The site on this target, a DUF2442 domain-containing protein from Chloroflexota, poses a problem of mixed chemistry. Acidic side chains, arginines and exposed hydrophobic groups share a surface made largely of loops, and an 88-residue helical minibinder has to accommodate them all. Every structure and binding effect here is a computed estimate, and none has been measured.

Target sequence: MVWIVDAKYVKDYQIWLRFNDNTEKIIDFKQKIFSENRRIFMPLKDMEYFKQVFLNRDSDTIQWPNGADIAPETLYGWQPIPVLQREPAM

Starting binder: QSRIERIKAQIREFIRIAEILLKRAEKYKPKTKKQKKMKKIAIHYLKKTIARLKKLLKLPNSDIEELFGGGDFNPASTFKEIEKVLNQ

The two are predicted to dock like this:
């Protein structure tokens, strides 16, 4: 059972995530976004829209303004890129 | 009968199951440190899952179909794991 406790936009299509077990990942969403055909996810191909990602505190999921979200279990299973920096007091 | 009404019915069924499991989890009496930790984790997960499912039902129908109908969101296996914990 996993949920997201913190999330930050890094650069490009990359988001840093911390999970409830203190796992930290930077996930590159580019390939997932550009292979996605569902209309609710199409705006994410625009990087300025993608940057509007936020942590929804009611559901502990990352979400975009149009209501698109991704299950924390799905994100937990994805392969990360190397963490560029870890801040203990984030 | 429509595709969207079947999807909404499935979402409401997941909410009902999660609410039952939440009530059981709140009454569960753990005997070990590990069980106590799993109780807290299960309660948090169930509350957040209920909130996510209720939010999904408030979206326009086409958005509900795309988010739920894509198969990415299926809590059934996690509900089974929680049930196993609560039966210990």
């Amino acid at each position: 059972m996993v949920w997201i406790v913190d999330a930050k936009y890094v650069k490009d299509y990359q988001i840093w995530l911390r999970f409830n077990d203190n796992t930290e990942k930077i996930i590159d969403f580019k390939q997932k976004i550009f292979s996605e055909n569902r209309r609710i996810f199409m705006p994410l191909k625009d990087m300025e829209y993608f940057k509007q990602v936020f942590l929804n505190r009611d559901s502990d999921t990352i979400q975009w303004p149009n209501g698109a979200d991704i299950a924390p279990e799905t994100l937990y299973g994805w392969q990360p890129i190397p963490v560029l920096q870890r801040e203990p007091a984030m | 009968q429509s595709r969207i009404e079947r999807i909404k019915a499935q979402i409401r069924e997941f909410i009902r199951i999660a609410e039952i499991l939440l009530k059981r989890a709140e009454k569960y009496k753990p005997k070990t440190k590990k069980q106590k930790k799993m109780k807290k984790i299960a309660i948090h997960y169930l509350k957040k899952t209920i909130a996510r499912l209720k939010k999904l039902l408030k979206l326009p129908n086409s958005d509900i179909e795309e988010l739920f109908g894509g198969g990415d969101f299926n809590p059934a296996s996690t509900f089974k794991e929680i049930e196993k914990v609560l039966n210990q």

The binder's second helix runs from the target's Met1 and Trp3 across Asp60 to Asp69. Its third helix meets the target's Arg38 to Phe41, and its fourth touches Met1. Each design is built on the incumbent, the best so far, and compared with it.

E66K vs. the incumbent: predicted to be much weaker. The binder's Glu66, in the third helix, hydrogen-bonds to the backbone of the target's Arg39 and Ile40, and through its own backbone to Arg38. Lysine keeps only a contact with Arg38. A carboxylate can accept bonds from backbone NH groups, whereas lysine cannot, and it probably also suffers beside two arginines.

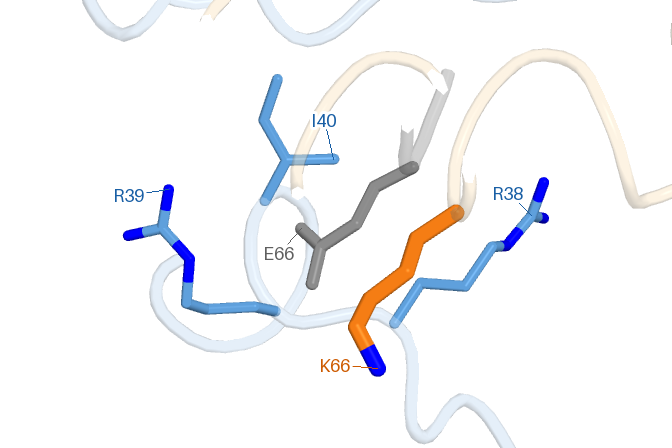
E66K beside the target's Arg38, Arg39 and Ile40, with the old side chain gray, the new one orange and target residues blue. Throughout, dashed lines are the polar contacts of just the one model drawn; the text counts only contacts that most of the models share.

Summary for L67I: predicted binding moves downward. The neighbouring Leu67 rests against the target's Ile40 and Phe41, but isoleucine reaches only Ile40. Branching nearer the backbone seems to cost it the reach.

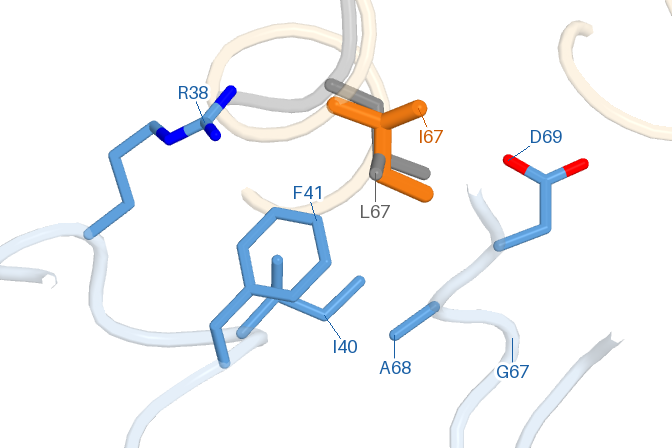
L67I with the target's Ile40, Phe41 and surrounding residues.

Binding verdict for E66D: steady in the prediction. Aspartate preserves all of glutamate's hydrogen bonds to the target's Arg38, Arg39 and Ile40. The carboxylate apparently matters more than the length of its tether. The incumbent keeps Glu66.

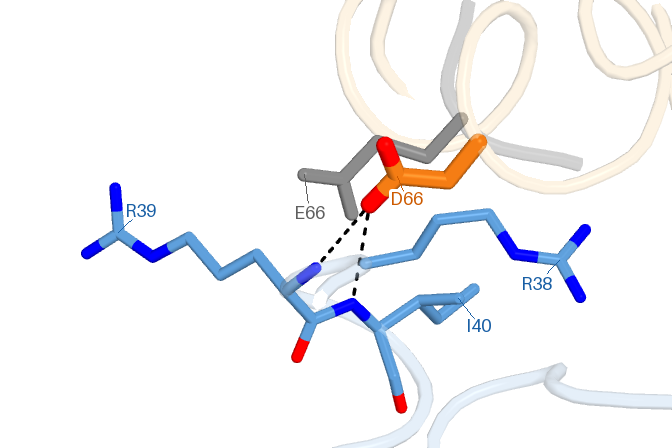
E66D with the target's Arg38, Arg39 and Ile40.

Basically, G70Y leaves modelled binding where it is. Gly70, in the third helix, only grazes the target's Arg38, while tyrosine lies against it. Elsewhere, the binder's Lys55 loses its salt bridge to the target's Asp69, so gains and losses may cancel. Glycine stays.

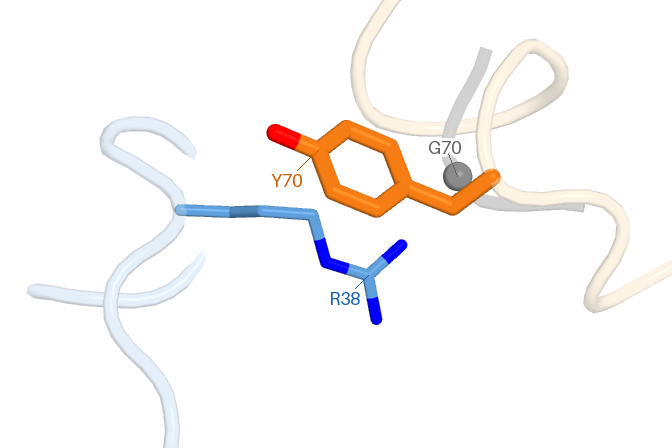
G70Y next to the target's Arg38.

Put simply, Y45I is predicted to make the binder hold much less tightly. Tyr45, in the second helix, covers the target's Met1 and Trp3 and hydrogen-bonds to Glu73. Isoleucine retains both hydrophobic contacts but has no hydroxyl, which suggests that the polar bond, and perhaps the flat ring, matters.

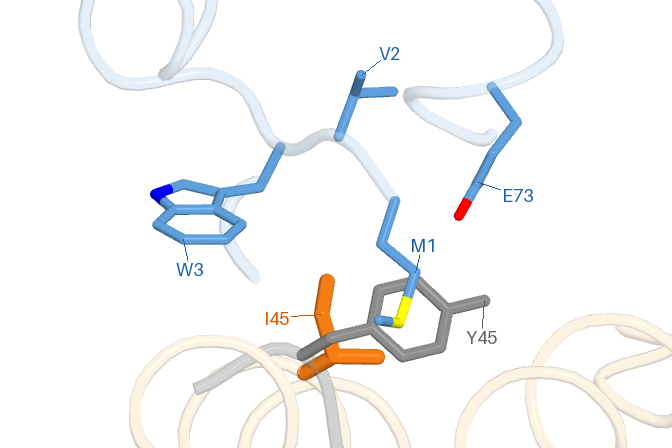
Y45I among the target's Met1, Val2, Trp3 and Glu73.

D63I with E66T vs. the incumbent: much weaker, as computed. The binder's Asp63 and Glu66 both meet the target's Ile40, and the pair removes two negative charges near Arg38 and Arg39. No reliable bound arrangement emerges, so new contacts cannot be read. Losing the carboxylate at 66 is a plausible cause, though neither substitution is isolated.

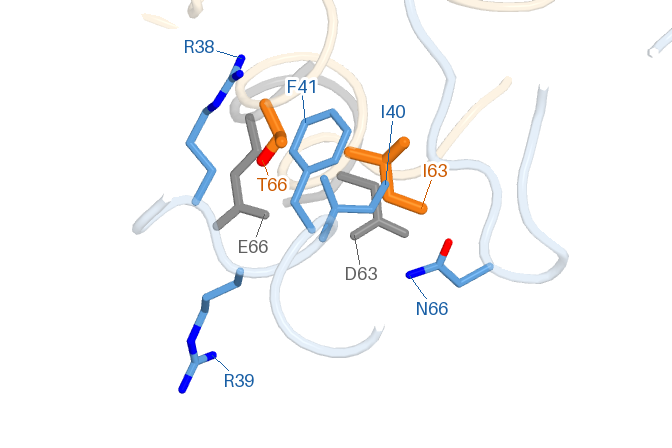
E66T and D63I near the target's Arg38 to Phe41 and Asn66.

Summary for E66W with T78F: predicted binding falls steeply. Large rings replace the Glu66 carboxylate and Thr78, a fourth-helix contact with the target's Met1. Again the binder cannot be placed with confidence. Tryptophan cannot accept glutamate's hydrogen bonds, but crowding by either ring could also contribute.

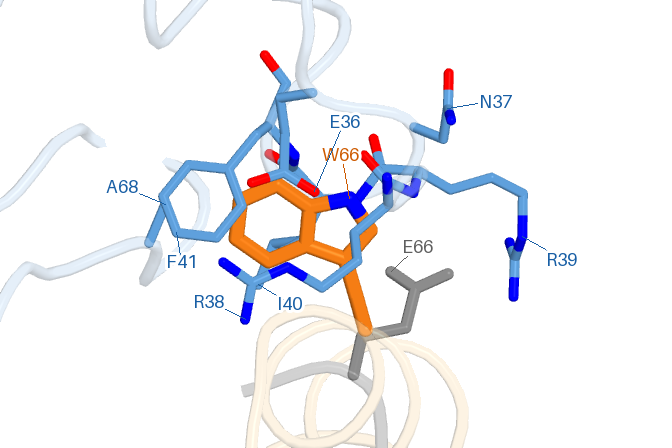
E66W laid onto the earlier design's pose, with the target's Glu36 to Phe41 and Ala68.

Binding verdict for F68Y: improved in the prediction. Neither ring at this third-helix position makes a lasting target contact, and the binder's Asp72 loses its salt bridge to the target's Arg38. The contacts do not explain the gain. This design becomes the incumbent.

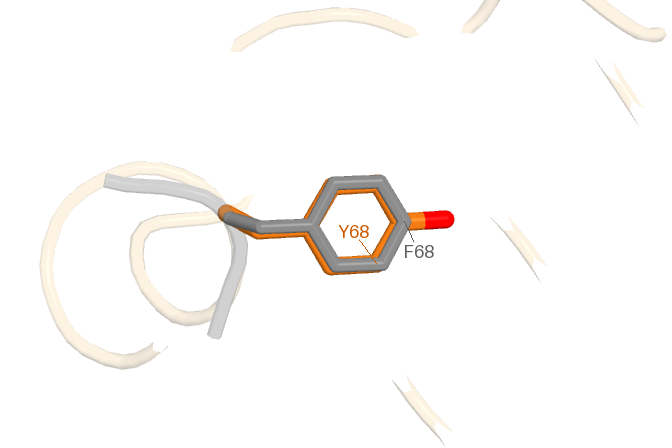
F68Y, with no target residue close enough to be drawn.

Basically, I41G with D72S pushes expected binding sharply downward. Ile41, in the second helix, sits against the target's Met1 and Trp3, which glycine hardly reaches. In the binder's loop, Asp72 now hydrogen-bonds to the target's Ala71 and Thr74, and serine keeps neither bond. Lys55 also loses its salt bridge. Either substitution could be responsible, and glycine may additionally loosen the helix.

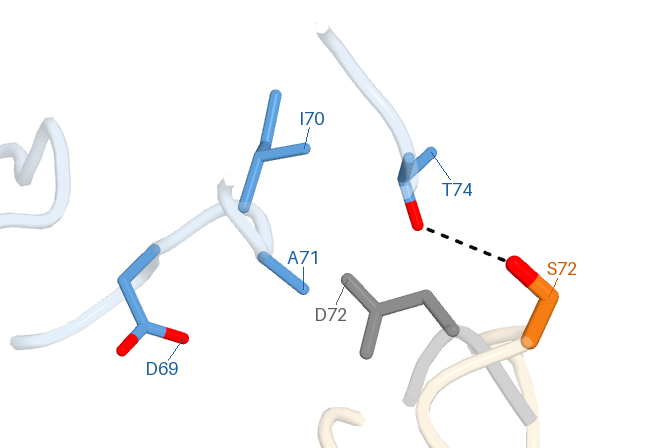
D72S beside the target's Asp69, Ile70, Ala71 and Thr74.

Put simply, L59F with L67V loosens the predicted grip. Phenylalanine at loop position 59 gains contacts with the target's Ile40 and Gly67, but valine at 67 gives up Phe41 and Ala68. The lost reach to Phe41 echoes L67I, although the two substitutions cannot be separated here.

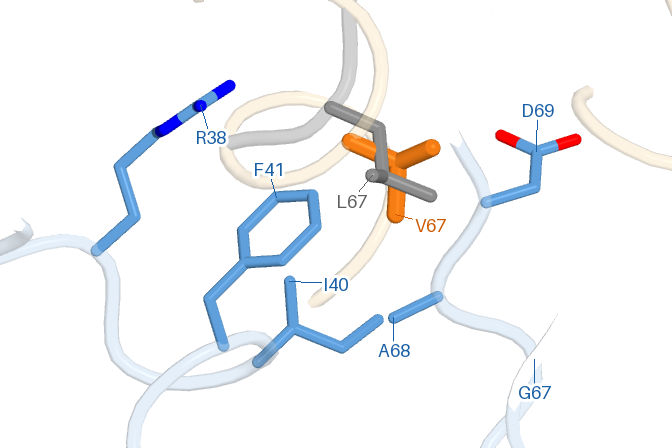
L67V with the target's Ile40, Phe41, Ala68 and their neighbours.

I41F with K55R vs. the incumbent: equivalent, as computed. Phenylalanine covers the target's Met1 and Trp3 as isoleucine does. Arginine, in the second helix, keeps lysine's bonds to the target's Gln63 and Asp69 and adds one to the Gly67 backbone. Both may be neutral, or one may offset the other. Neither is carried forward from this design.

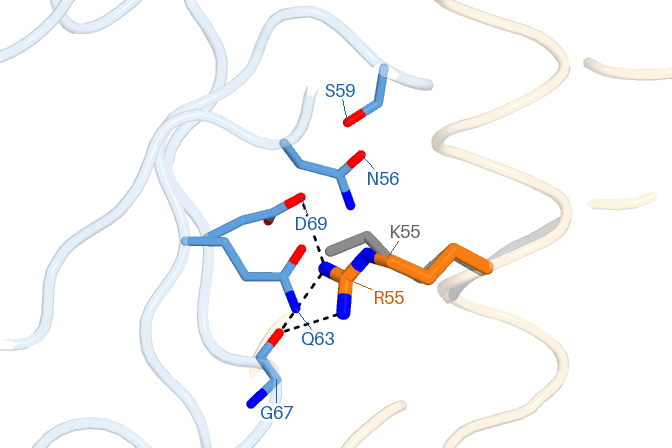
K55R among the target's Gln63, Gly67, Asp69 and nearby residues.

Summary for A51F with D63E: predicted binding drops a long way. Ala51, in the second helix, touches the target's Asp58, and phenylalanine extends to Ser59. Glutamate at 63 still meets Ile40. Meanwhile the binder's Lys55 loses its salt bridge to Asp69. A bulky ring may wedge the helix away from this polar loop, but D63E could share the blame.

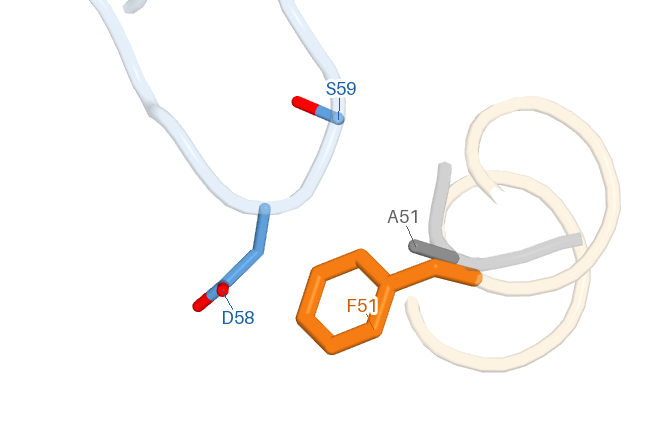
A51F against the target's Asp58 and Ser59.

Binding verdict for I41V with H44Y: worsened in the prediction. Valine keeps the contacts with the target's Met1 and Trp3. One helical turn along, the binder's His44 hydrogen-bonds to both Trp3 and Asp60, whereas tyrosine bonds only to Asp60.

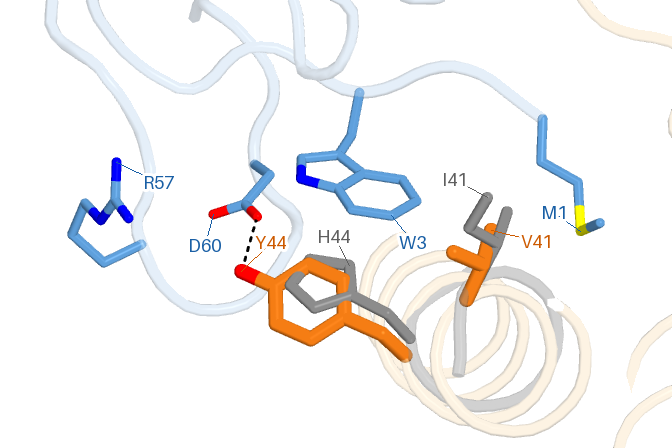
H44Y and I41V with the target's Met1, Trp3, Arg57 and Asp60.

Basically, H44Y alone pushes modelled binding downward. Tyrosine again touches the target's Trp3 without hydrogen-bonding to it, so I41V is not needed for a loss. Histidine's compact ring, able to donate at one nitrogen and accept at the other, seems better suited to bridging Trp3 and Asp60.

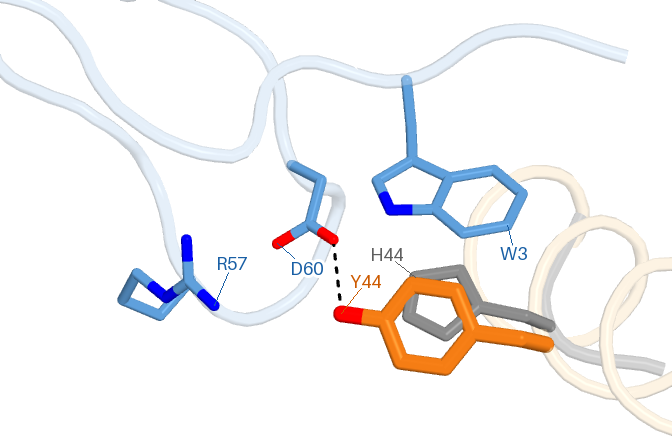
H44Y with the target's Trp3, Arg57 and Asp60.

Put simply, I4L with K55R is predicted to make the binder hold more tightly. Position 4, in the first helix, has no persistent target contact before or after. Arg55 keeps the salt bridge to the target's Asp69 and trades the Gln63 hydrogen bond for one to the Gly67 backbone. Its broad guanidinium group may suit this spot, but the earlier design containing it brought no gain, so credit stays with the pair. Both enter the incumbent.

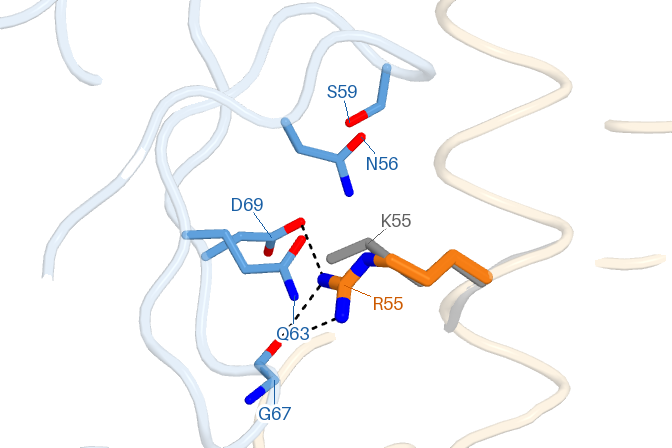
K55R with the target's Asn56, Ser59, Gln63, Gly67 and Asp69.

H44V with Y45M vs. the incumbent: predicted to be weaker. Valine still touches the target's Trp3, and methionine Met1 and Trp3, but the hydrogen bonds to Trp3, Asp60 and Glu73 disappear. The binder's Lys48 also loses its bond to the target's Arg57 backbone. As with earlier changes at these positions, hydrophobic contact alone appears insufficient.

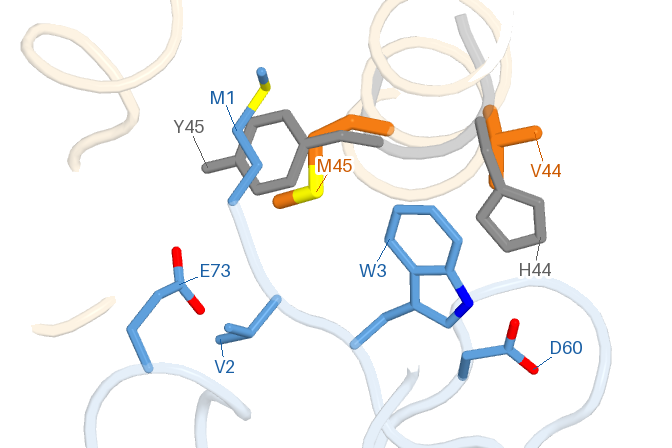
Y45M and H44V around the target's Met1, Val2, Trp3, Asp60 and Glu73.

Summary for D63S with P75L: predicted binding moves upward. Serine gives up the salt bridge that Asp63 makes with the target's Arg39 in the incumbent, and only brushes Ile40. Position 75 has no steady target contact with either residue. Nearby, the binder's Leu59 settles against the target's Gly67 and Asp72 shifts its contacts. Replacing proline might steady the fourth helix, but the contacts offer no clear explanation. Both substitutions are kept.

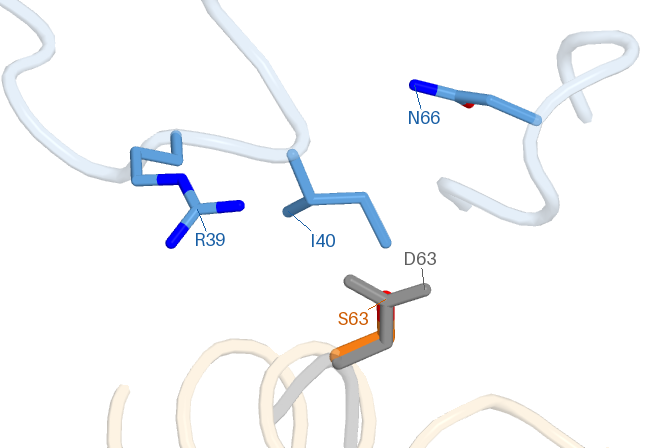
D63S near the target's Arg39, Ile40 and Asn66.

That design is the overall best. It carries I4L, K55R, D63S, F68Y and P75L, has a confidently modelled interface, and is predicted to bind far better than the start.

Final binder: QSRLERIKAQIREFIRIAEILLKRAEKYKPKTKKQKKMKKIAIHYLKKTIARLKRLLKLPNSSIEELYGGGDFNLASTFKEIEKVLNQ

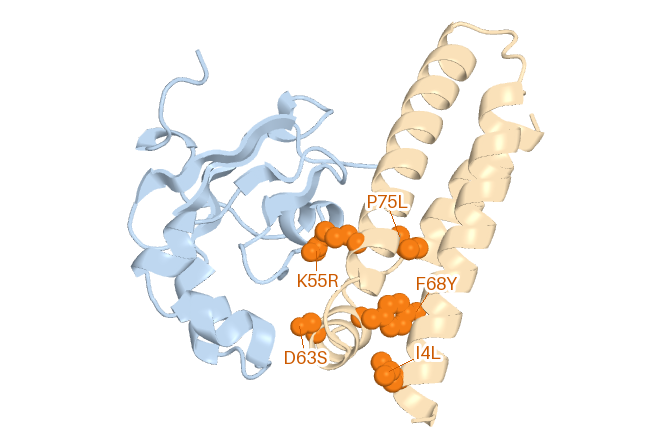
The final complex, with the target pale blue, the binder pale orange and side chains that differ from the start as orange spheres.

For this target, the predictions favor a second helix that combines hydrophobic cover with well-placed hydrogen bonds. That means a hydrophobic side chain at binder position 41 over the target's Met1 and Trp3, histidine at 44 between Trp3 and Asp60, and tyrosine at 45 reaching Glu73. The binder's Lys48, Arg52 and Arg55 supply positive charge to the target's Asp60 and Asp69, though 48 and 52 were never varied.

In the third helix, the predictions favor glutamate or aspartate at 66 against the target's Arg39 and Ile40 backbone, and leucine at 67 reaching Phe41. They argue against losing that carboxylate, β-branching at 67, or removing the hydrogen bonds at 44 and 45. Bulk at 51 or 78, glycine at 41 and serine at 72 are suspect, though seen only in pairs. Each improved design includes a substitution with no steady target contact, so positions away from the interface also deserve attention.